The target is GlpE, a bacterial thiosulfate sulfurtransferase, and the binder is a nanobody; both chains are numbered sequentially from the first residue shown.

Target sequence: MRHLNPKEAYDFLQANPEAVFIDVRSEMEHMFVGHPRGSILIPWVDGPDWEINPHFVAHVRKAASVNRPIVLICRSGRRSADAGLVLENAGLSDIYNVAHGFEGDLDDTHHRNSHNGWRFDGLPWAQT

Starting nanobody: QVQLAETGGGLVQPGGARTLSCAASESISSFSAVGWYRQAPGKPRELVAEIRKDGYINYGDSLKGRFTISRDNAANTVNLQMNNLAPEDTALYYCNAKRVRGLGLEHYWGQGTQVTVSS

A model of the two together, with the target as the first chain:
Amino acid sequence: MRHLNPKEAYDFLQANPEAVFIDVRSEMEHMFVGHPRGSILIPWVDGPDWEINPHFVAHVRKAASVNRPIVLICRSGRRSADAGLVLENAGLSDIYNVAHGFEGDLDDTHHRNSHNGWRFDGLPWAQT
Amino acid sequence: QVQLAETGGGLVQPGGARTLSCAASESISSFSAVGWYRQAPGKPRELVAEIRKDGYINYGDSLKGRFTISRDNAANTVNLQMNNLAPEDTALYYCNAKRVRGLGLEHYWGQGTQVTVSS
């Protein structure tokens, strides 16, 4: 698995239109915080107990039904890195993690979107 | 079966430094990730730092810049260098290891080592 910062990941997606861009956050995060444009929502954790989604690998295989590059994004890069480990163990290859994720890391005042992340970098995103 | 042992805790003065070490009963290279979590009294457990098999490092949100994680494959340890310690760093520090199991992740935990920062 390779780790790309958000700008590198955006450039990769533009250069590789066959790549599948997967948002592994919760539906609530996708809806209320916003989401990167061009991404497919496949949650890594699901339900009120935040357990690993048992259908995650199957849903990713369906989205990447040919041997396509897979780009994973979450809030800050941690959940998507975990998801990538499971996908590699399941036999998927050509997996990329977006470092710092959609919202970026917390700063010293406990704010995100202040110094890194997809949204901070001005990359295409939407919200409901 | 998997056992993780933490060392290096204790009492430290504000501004001080300390290195925690985690030794595993198996090769640390057999895990997908090894790292450190902490839990202060009355607070949820939080990630401090984790180093993955591929060398990728995740740092916890509140600890960036003061703490450094490293892996020593020859000693079979994962070490946490903590600098400029403050009273808010007082917590029980746990070693954690992750291994992919089937379609998910399995976690292994140490018993923890106490770090206390007091004047």
């Amino acid at each position: 698995m390779r780790h790309l910062n958000p700008k590198e990941a955006y450039d990769f997606l533009q250069a590789n239109p066959e790549a599948v861009f997967i948002d592994v956050r919760s539906e609530m995060e996708h809806m209320f915080v916003g989401h990167p444009r061009g991404s497919i929502l496949i949650p890594w954790v699901d339900g009120p107990d935040w357990e690993i989604n048992p259908h995650f690998v199957a849903h990713v295989r369906k989205a990447a039904s040919v041997n396509r590059p897979i780009v994973l994004i979450c809030r800050s890069g941690r959940r998507s890195a975990d998801a990538g480990l499971v996908l590699e163990n399941a036999g998927l290859s050509d997996i990329y993690n977006v470092a710092h994720g959609f919202e970026g890391d917390l700063d010293d005042t406990h704010h995100r979107n202040s110094h890194n992340g997809w949204r901070f970098d001005g990359l295409p995103w939407a919200q409901t | 079966q998997v056992q993780l042992a933490e060392t290096g805790g204790g009492l430290v003065q504000p501004g001080g430094a300390r290195t925690l070490s985690c030794a595993a009963s198996e090769s640390i290279s057999s895990f997908s990730a090894v790292g450190w979590y902490r839990q202060a009294p009355g607070k949820p457990r939080e990630l401090v730092a984790e180093i993955r098999k591929d060398g990728y490092i995740n740092y916890g949100d509140s600890l960036k810049g003061r703490f450094t994680i490293s892996r020593d494959n020859a000693a079979n340890t994962v070490n946490l260098q903590m600098n400029n310690l403050a009273p808010e760093d007082t917590a029980l520090y746990y070693c954690n290891a992750k291994r992919v199991r089937g379609l998910g992740l399995e976690h292994y935990w140490g018993q923890g080592t106490q770090v206390t920062v007091s004047s």

No laboratory measurement supports anything below: the structures and the binding outcomes alike are computed predictions.

## Mutant 1: Glu50Leu + Asp54Glu

Both substitutions fell in CDR2 of the binder. Glu50 sat near the target's Asp82, an unfavorable pairing of two negative charges, while Asp54 hydrogen-bonded to the target's His3. Glu50Leu removed a charge, and Asp54Glu kept the acid but lengthened its side chain.

Against the best design so far, here the starting nanobody, Glu50Leu + Asp54Glu was predicted to leave a poorer binder, so the start was kept. The model gave no reliable placement for the mutant, so its new contacts could not be read. Because the two substitutions were made together, the loss cannot be assigned to either one.

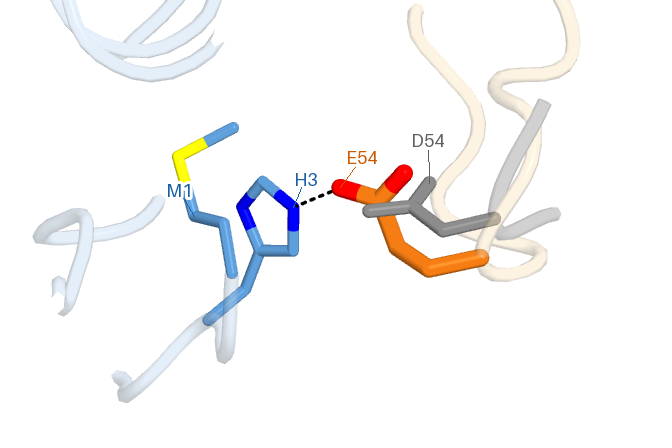
Close-up of Asp54Glu, with the old side chain in gray, the new one in orange, and the target's Met1 and His3 in blue. Throughout, dashed lines are the polar contacts of just the one model drawn; a bond that most other predictions lack is treated as absent in the text.

## Mutant 2: Asp54Thr

This mutant changed Asp54 alone, again starting from the original nanobody. In that design Asp54 hydrogen-bonded to the target's His3. Threonine is still polar, but it carries no charge.

In the Asp54Thr variant, recognition of the target was predicted to be poorer, and the best design so far stayed in place. The mutant's pose was too uncertain to show what Thr54 touched. The loss of the negative charge is a likely reason, since a hydroxyl group can still hydrogen-bond but cannot replace the charge of an acid.

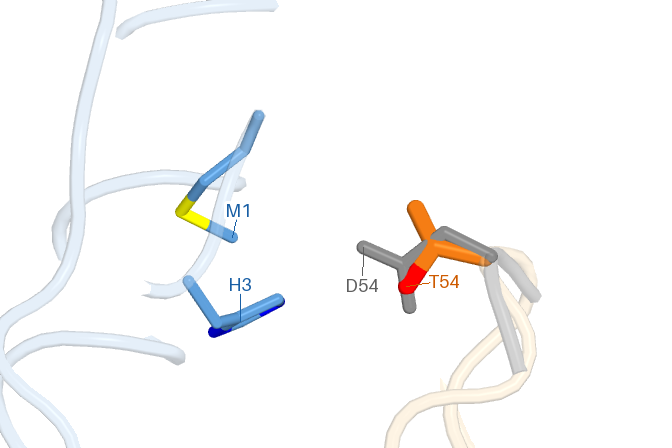
Close-up of Asp54Thr, laid onto the earlier design's pose, with the target's Met1 and His3.

## Mutant 3: Gly104Ser

Gly104 lies in CDR3, where it made only slight contact with the target's Ile52 and Val86. Serine added a small polar side chain.

With Gly104Ser installed, the binder was predicted to prove equivalent, and the substitution was not carried forward. Ser104 kept the same slight contacts with Ile52 and Val86, although the neighboring Leu105 of the binder lost its packing against Val86. A small side chain at the margin of the contact probably had little to gain or lose.

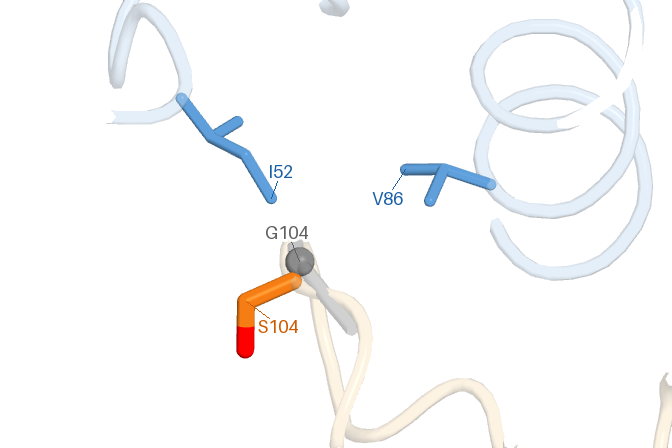
Close-up of Gly104Ser, with the target's Ile52 and Val86.

## Mutant 4: Leu103Phe

Leu103, also in CDR3, packed against the target's Val57. Phenylalanine kept the position nonpolar but made it larger and aromatic.

In silico, Leu103Phe was not expected to alter affinity for the target, and the best design so far remained the starting nanobody. Phe103 still packed against Val57. The likely reason is that one nonpolar side chain had replaced another against a nonpolar partner.

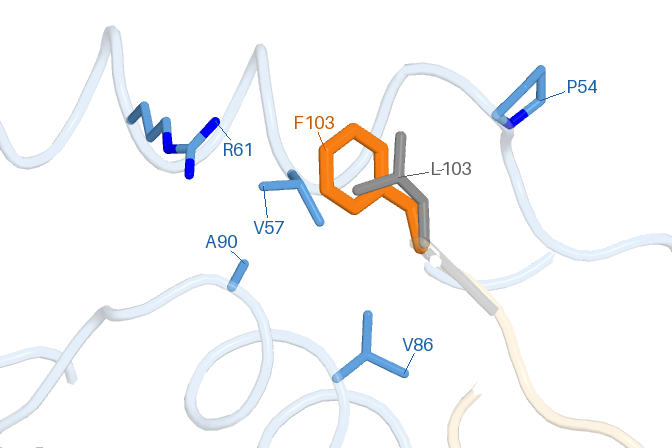
Close-up of Leu103Phe, with the target's Pro54, Val57, Arg61, Val86 and Ala90.

## Mutant 5: Asp54Ser

Here Asp54, the CDR2 partner of the target's His3, became serine, which is shorter than aspartate and uncharged.

The predicted effect of Asp54Ser on binding was negative, and the substitution was dropped. No dependable pose came out of the model, so the fate of the His3 contact is unknown. The result agrees with Asp54Thr: a small hydroxyl side chain did not appear to stand in for the acid.

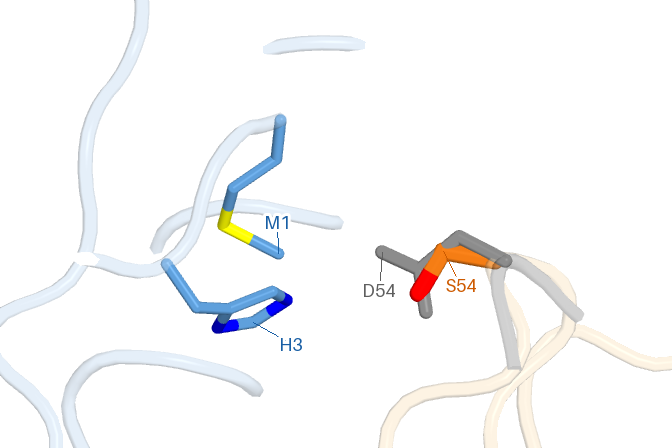
Close-up of Asp54Ser, laid onto the earlier design's pose, with the target's Met1 and His3.

## Mutant 6: Gly102Lys

Gly102 in CDR3 has no side chain, and it met the target through its backbone, which hydrogen-bonded to Asn89. Lysine introduced a long, positively charged side chain at this point.

As a result of Gly102Lys, affinity was predicted to decrease, and the best design so far was unchanged. The model did not place the mutant with confidence, so it is not known whether the backbone hydrogen bond survived. The added bulk may have been hard to fit where glycine had brought the backbone close to the target.

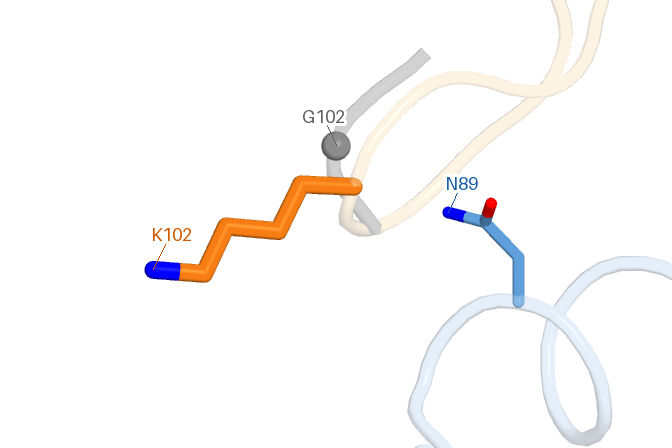
Close-up of Gly102Lys, with the target's Asn89.

## Mutant 7: Leu103Tyr

This mutant returned to Leu103, which packed against the target's Val57. Tyrosine is aromatic like phenylalanine, but it also carries a hydroxyl group.

Against the best design so far, Leu103Tyr was predicted to leave the binder unchanged, and it was not adopted. Tyr103 packed against Val57 just as leucine had. Together with Leu103Phe, this suggests that the position accepts a larger aromatic side chain without gaining from it.

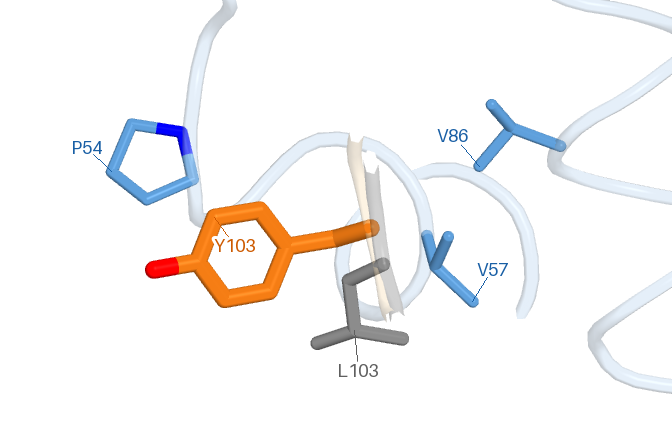
Close-up of Leu103Tyr, with the target's Pro54, Val57 and Val86.

## Mutant 8: Leu105Trp

Leu105, near the end of CDR3, packed against the target's Asp82 and Val86. Tryptophan is also largely nonpolar, but much bulkier.

In the Leu105Trp variant, recognition of the target was predicted to be poorer, so leucine stayed. The pose was not reliable enough to list any contacts for Trp105. Size is the most likely problem, as the larger ring system may not have fitted the space that leucine filled.

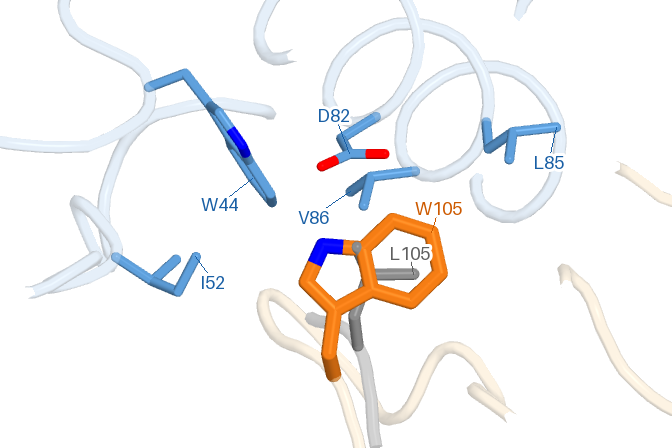
Close-up of Leu105Trp, with the target's Trp44, Ile52, Asp82, Leu85 and Val86.

## Mutant 9: Val100Leu

Val100 of CDR3 packed against three target residues: Leu85, Val86 and Asn89. Leucine is nonpolar too, and only slightly larger.

With Val100Leu installed, the binder was predicted to prove inferior, and the best design so far kept its valine. The contacts of Leu100 could not be judged, because the model was unsure of the pose. As both side chains are nonpolar, the difference in size or shape is the likelier cause, which would point to a snug fit around valine.

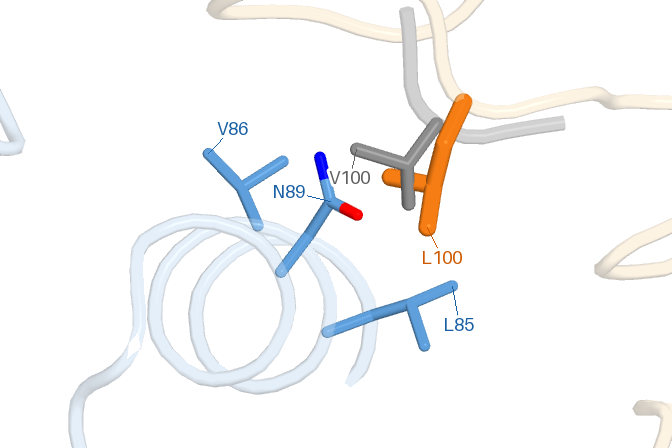
Close-up of Val100Leu, with the target's Leu85, Val86 and Asn89.

## Mutant 10: Asp54Leu

Asp54, hydrogen-bonded to the target's His3, was this time replaced by leucine, which has neither charge nor polarity.

In silico, Asp54Leu was expected to lower affinity for the target, and it was set aside. Once more the model offered no trustworthy pose. A leucine side chain cannot hydrogen-bond to His3, which probably accounts for at least part of the loss.

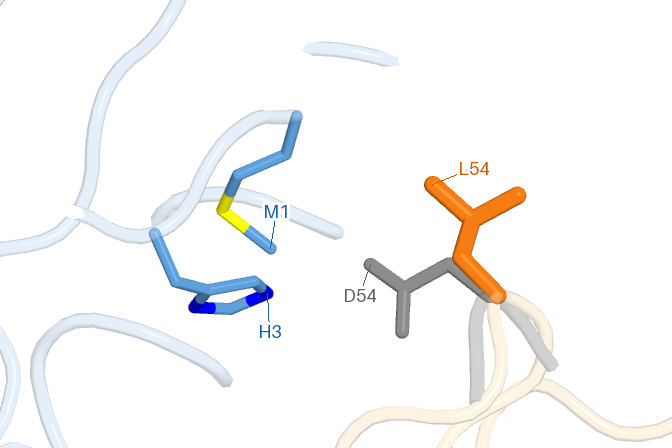
Close-up of Asp54Leu, laid onto the earlier design's pose, with the target's Met1 and His3.

## Mutant 11: Ser32Asn + Asn58Tyr

Two substitutions were made together on the starting nanobody. Ser32 in CDR1 packed against the target's Leu85, and Asn58 in CDR2 packed against the target's Arg78. Ser32Asn enlarged a polar side chain, while Asn58Tyr brought in a large aromatic one with a hydroxyl group.

The predicted effect of Ser32Asn + Asn58Tyr on binding was strongly positive, and the pair became the best design so far. Asn32 still packed against Leu85. Tyr58 packed against Gly77 as well as Arg78, and its side chain hydrogen-bonded to the backbone of Gly77. Elsewhere, the binder's Glu50 gained a salt bridge with Arg78, while Arg52 lost its packing against Ala81 and came near the like-charged Arg78. The larger tyrosine side chain plausibly explains the wider contact at position 58, but the mutant does not show how the gain was divided between the two substitutions.

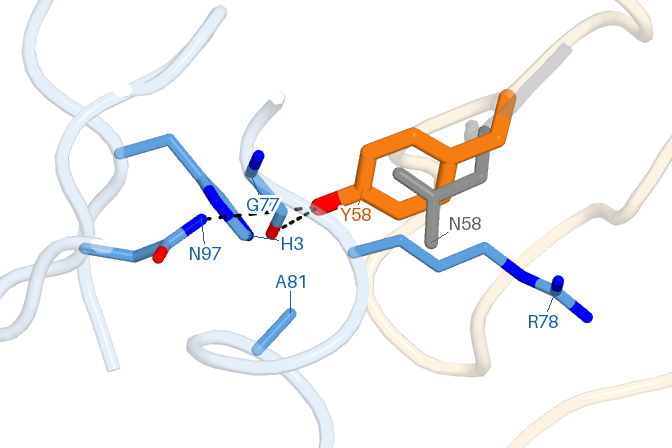
Close-up of Asn58Tyr, with the target's His3, Gly77, Arg78, Ala81 and Asn97.

## Mutant 12: Ala33Val

Built on the new best design, this mutant changed Ala33 in CDR1, which had no lasting contact with the target. Valine is nonpolar like alanine, but larger.

As a result of Ala33Val, affinity was predicted to increase, and the substitution was carried forward. Val33 made slight contact with the target's Asp82 and Leu85, and the binder's Arg52 regained its packing against Ala81. The extra nonpolar bulk may have helped, although contacts this light explain the gain only in part.

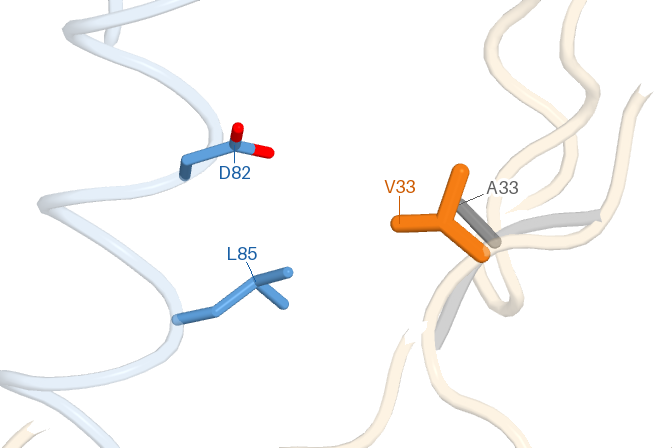
Close-up of Ala33Val, with the target's Asp82 and Leu85.

## Mutant 13: Tyr58Glu

Tyr58 now packed against the target's Gly77 and Arg78, and hydrogen-bonded to the backbone of Gly77 and to Asn97. Glutamate replaced the aromatic ring with a negative charge.

Against the best design so far, Tyr58Glu was predicted to leave a poorer binder, and tyrosine was retained. Glu58 still packed against Arg78, but its contacts with Gly77 and Asn97 were gone, and it sat near the like-charged Asp105. The lost contacts and the new repulsion both fit the result.

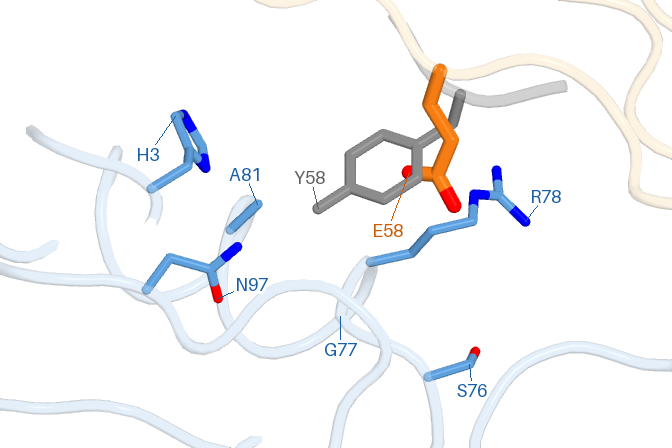
Close-up of Tyr58Glu, with the target's His3, Ser76, Gly77, Arg78, Ala81 and Asn97.

## Mutant 14: Lys53Asn

Lys53 in CDR2 had no lasting contact with the target. Asparagine is shorter and uncharged.

In the Lys53Asn variant, recognition of the target was predicted to remain intact, and the best design so far was left as it was. Asn53 made slight contact with Leu85, while the backbone hydrogen bond from the binder's Gly102 to Asn89 disappeared. A residue with so little contact probably had little influence either way.

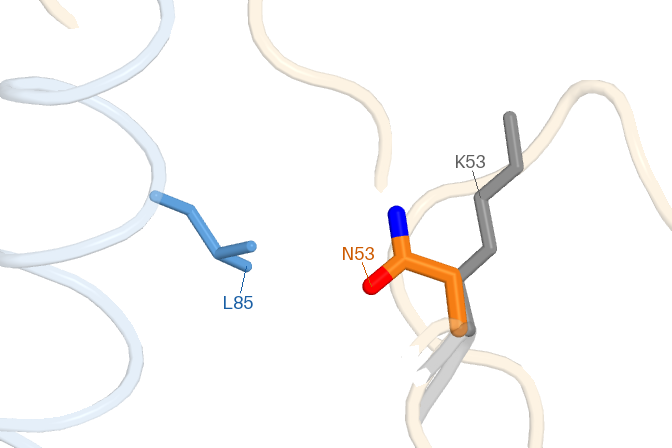
Close-up of Lys53Asn, with the target's Leu85.

## Mutant 15: Arg52Tyr

Arg52 in CDR2 packed against the target's Ala81 and formed a salt bridge with Asp82. Tyrosine gave up the positive charge for an aromatic ring with a hydroxyl group.

With Arg52Tyr installed, the binder was predicted to prove superior by a wide margin, and it became the best design so far. Tyr52 packed against both Ala81 and Leu85 and hydrogen-bonded to Asp82. Nearby, Asp54 now packed against His3, and Tyr56 gained packing against Gly77 and a hydrogen bond to its backbone. Tyr58 lost its hydrogen bonds to Gly77 and Asn97, and Leu105 lost its packing against Trp44. An aromatic side chain that covers nonpolar surface and still hydrogen-bonds to Asp82 likely made up for the lost salt bridge.

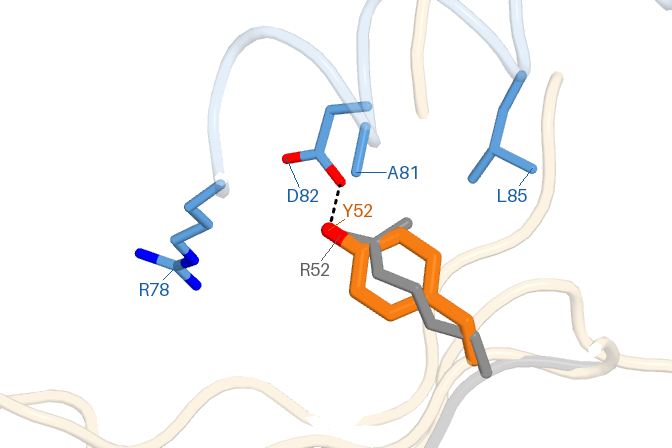
Close-up of Arg52Tyr, with the target's Arg78, Ala81, Asp82 and Leu85.

## The final design

The Arg52Tyr mutant was the best design overall. It combines Ser32Asn, Ala33Val, Arg52Tyr and Asn58Tyr, and it was predicted to bind far better than the starting nanobody.

Final nanobody: QVQLAETGGGLVQPGGARTLSCAASESISSFNVVGWYRQAPGKPRELVAEIYKDGYIYYGDSLKGRFTISRDNAANTVNLQMNNLAPEDTALYYCNAKRVRGLGLEHYWGQGTQVTVSS

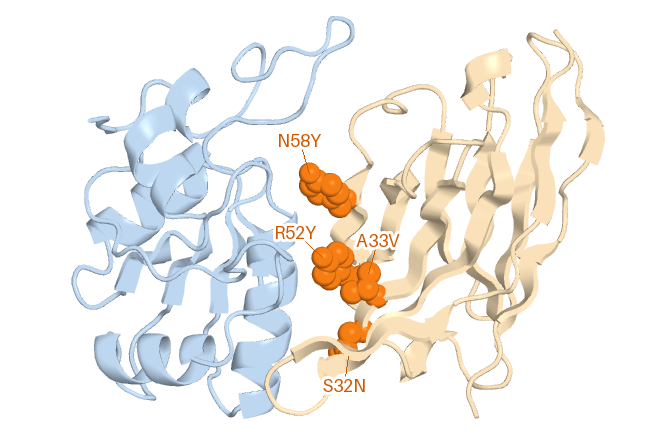
The whole final complex, with the target in pale blue, the binder in pale orange, and the side chains that differ from the start as orange spheres.

## What this target wants from a binder

The predictions favor a CDR2 rich in tyrosine. Tyr52 suited the patch formed by the target's Ala81, Asp82 and Leu85 better than arginine did. Tyr58 suited the area around Gly77 and Arg78 better than glutamate; its advantage over asparagine was seen only alongside Ser32Asn. Position 54 favors aspartate facing His3: threonine, serine and leucine each did worse alone, while glutamate was tried only together with Glu50Leu.

In CDR3, the predictions favor compact nonpolar side chains against the target's helices, with valine at 100 and leucine at 105; the larger replacements tried there did worse. Position 103 needs a nonpolar or aromatic side chain against Val57, and leucine, phenylalanine and tyrosine served about equally. Glycine is the safer choice at 102, where lysine did worse, while 104 also tolerated serine. In CDR1, valine at 33 was favored over alanine.

Charge deserves care. In the final model, the binder's Glu50 and Asp61 pair with Arg78 and Arg112, and Lys64 and Lys98 pair with Asp105 and Asp82. None of these was tested alone, so keeping them is a cautious choice rather than a demonstrated need. What the predictions advise against is an acid at 58, near Asp105, and extra bulk at 100, 102 or 105.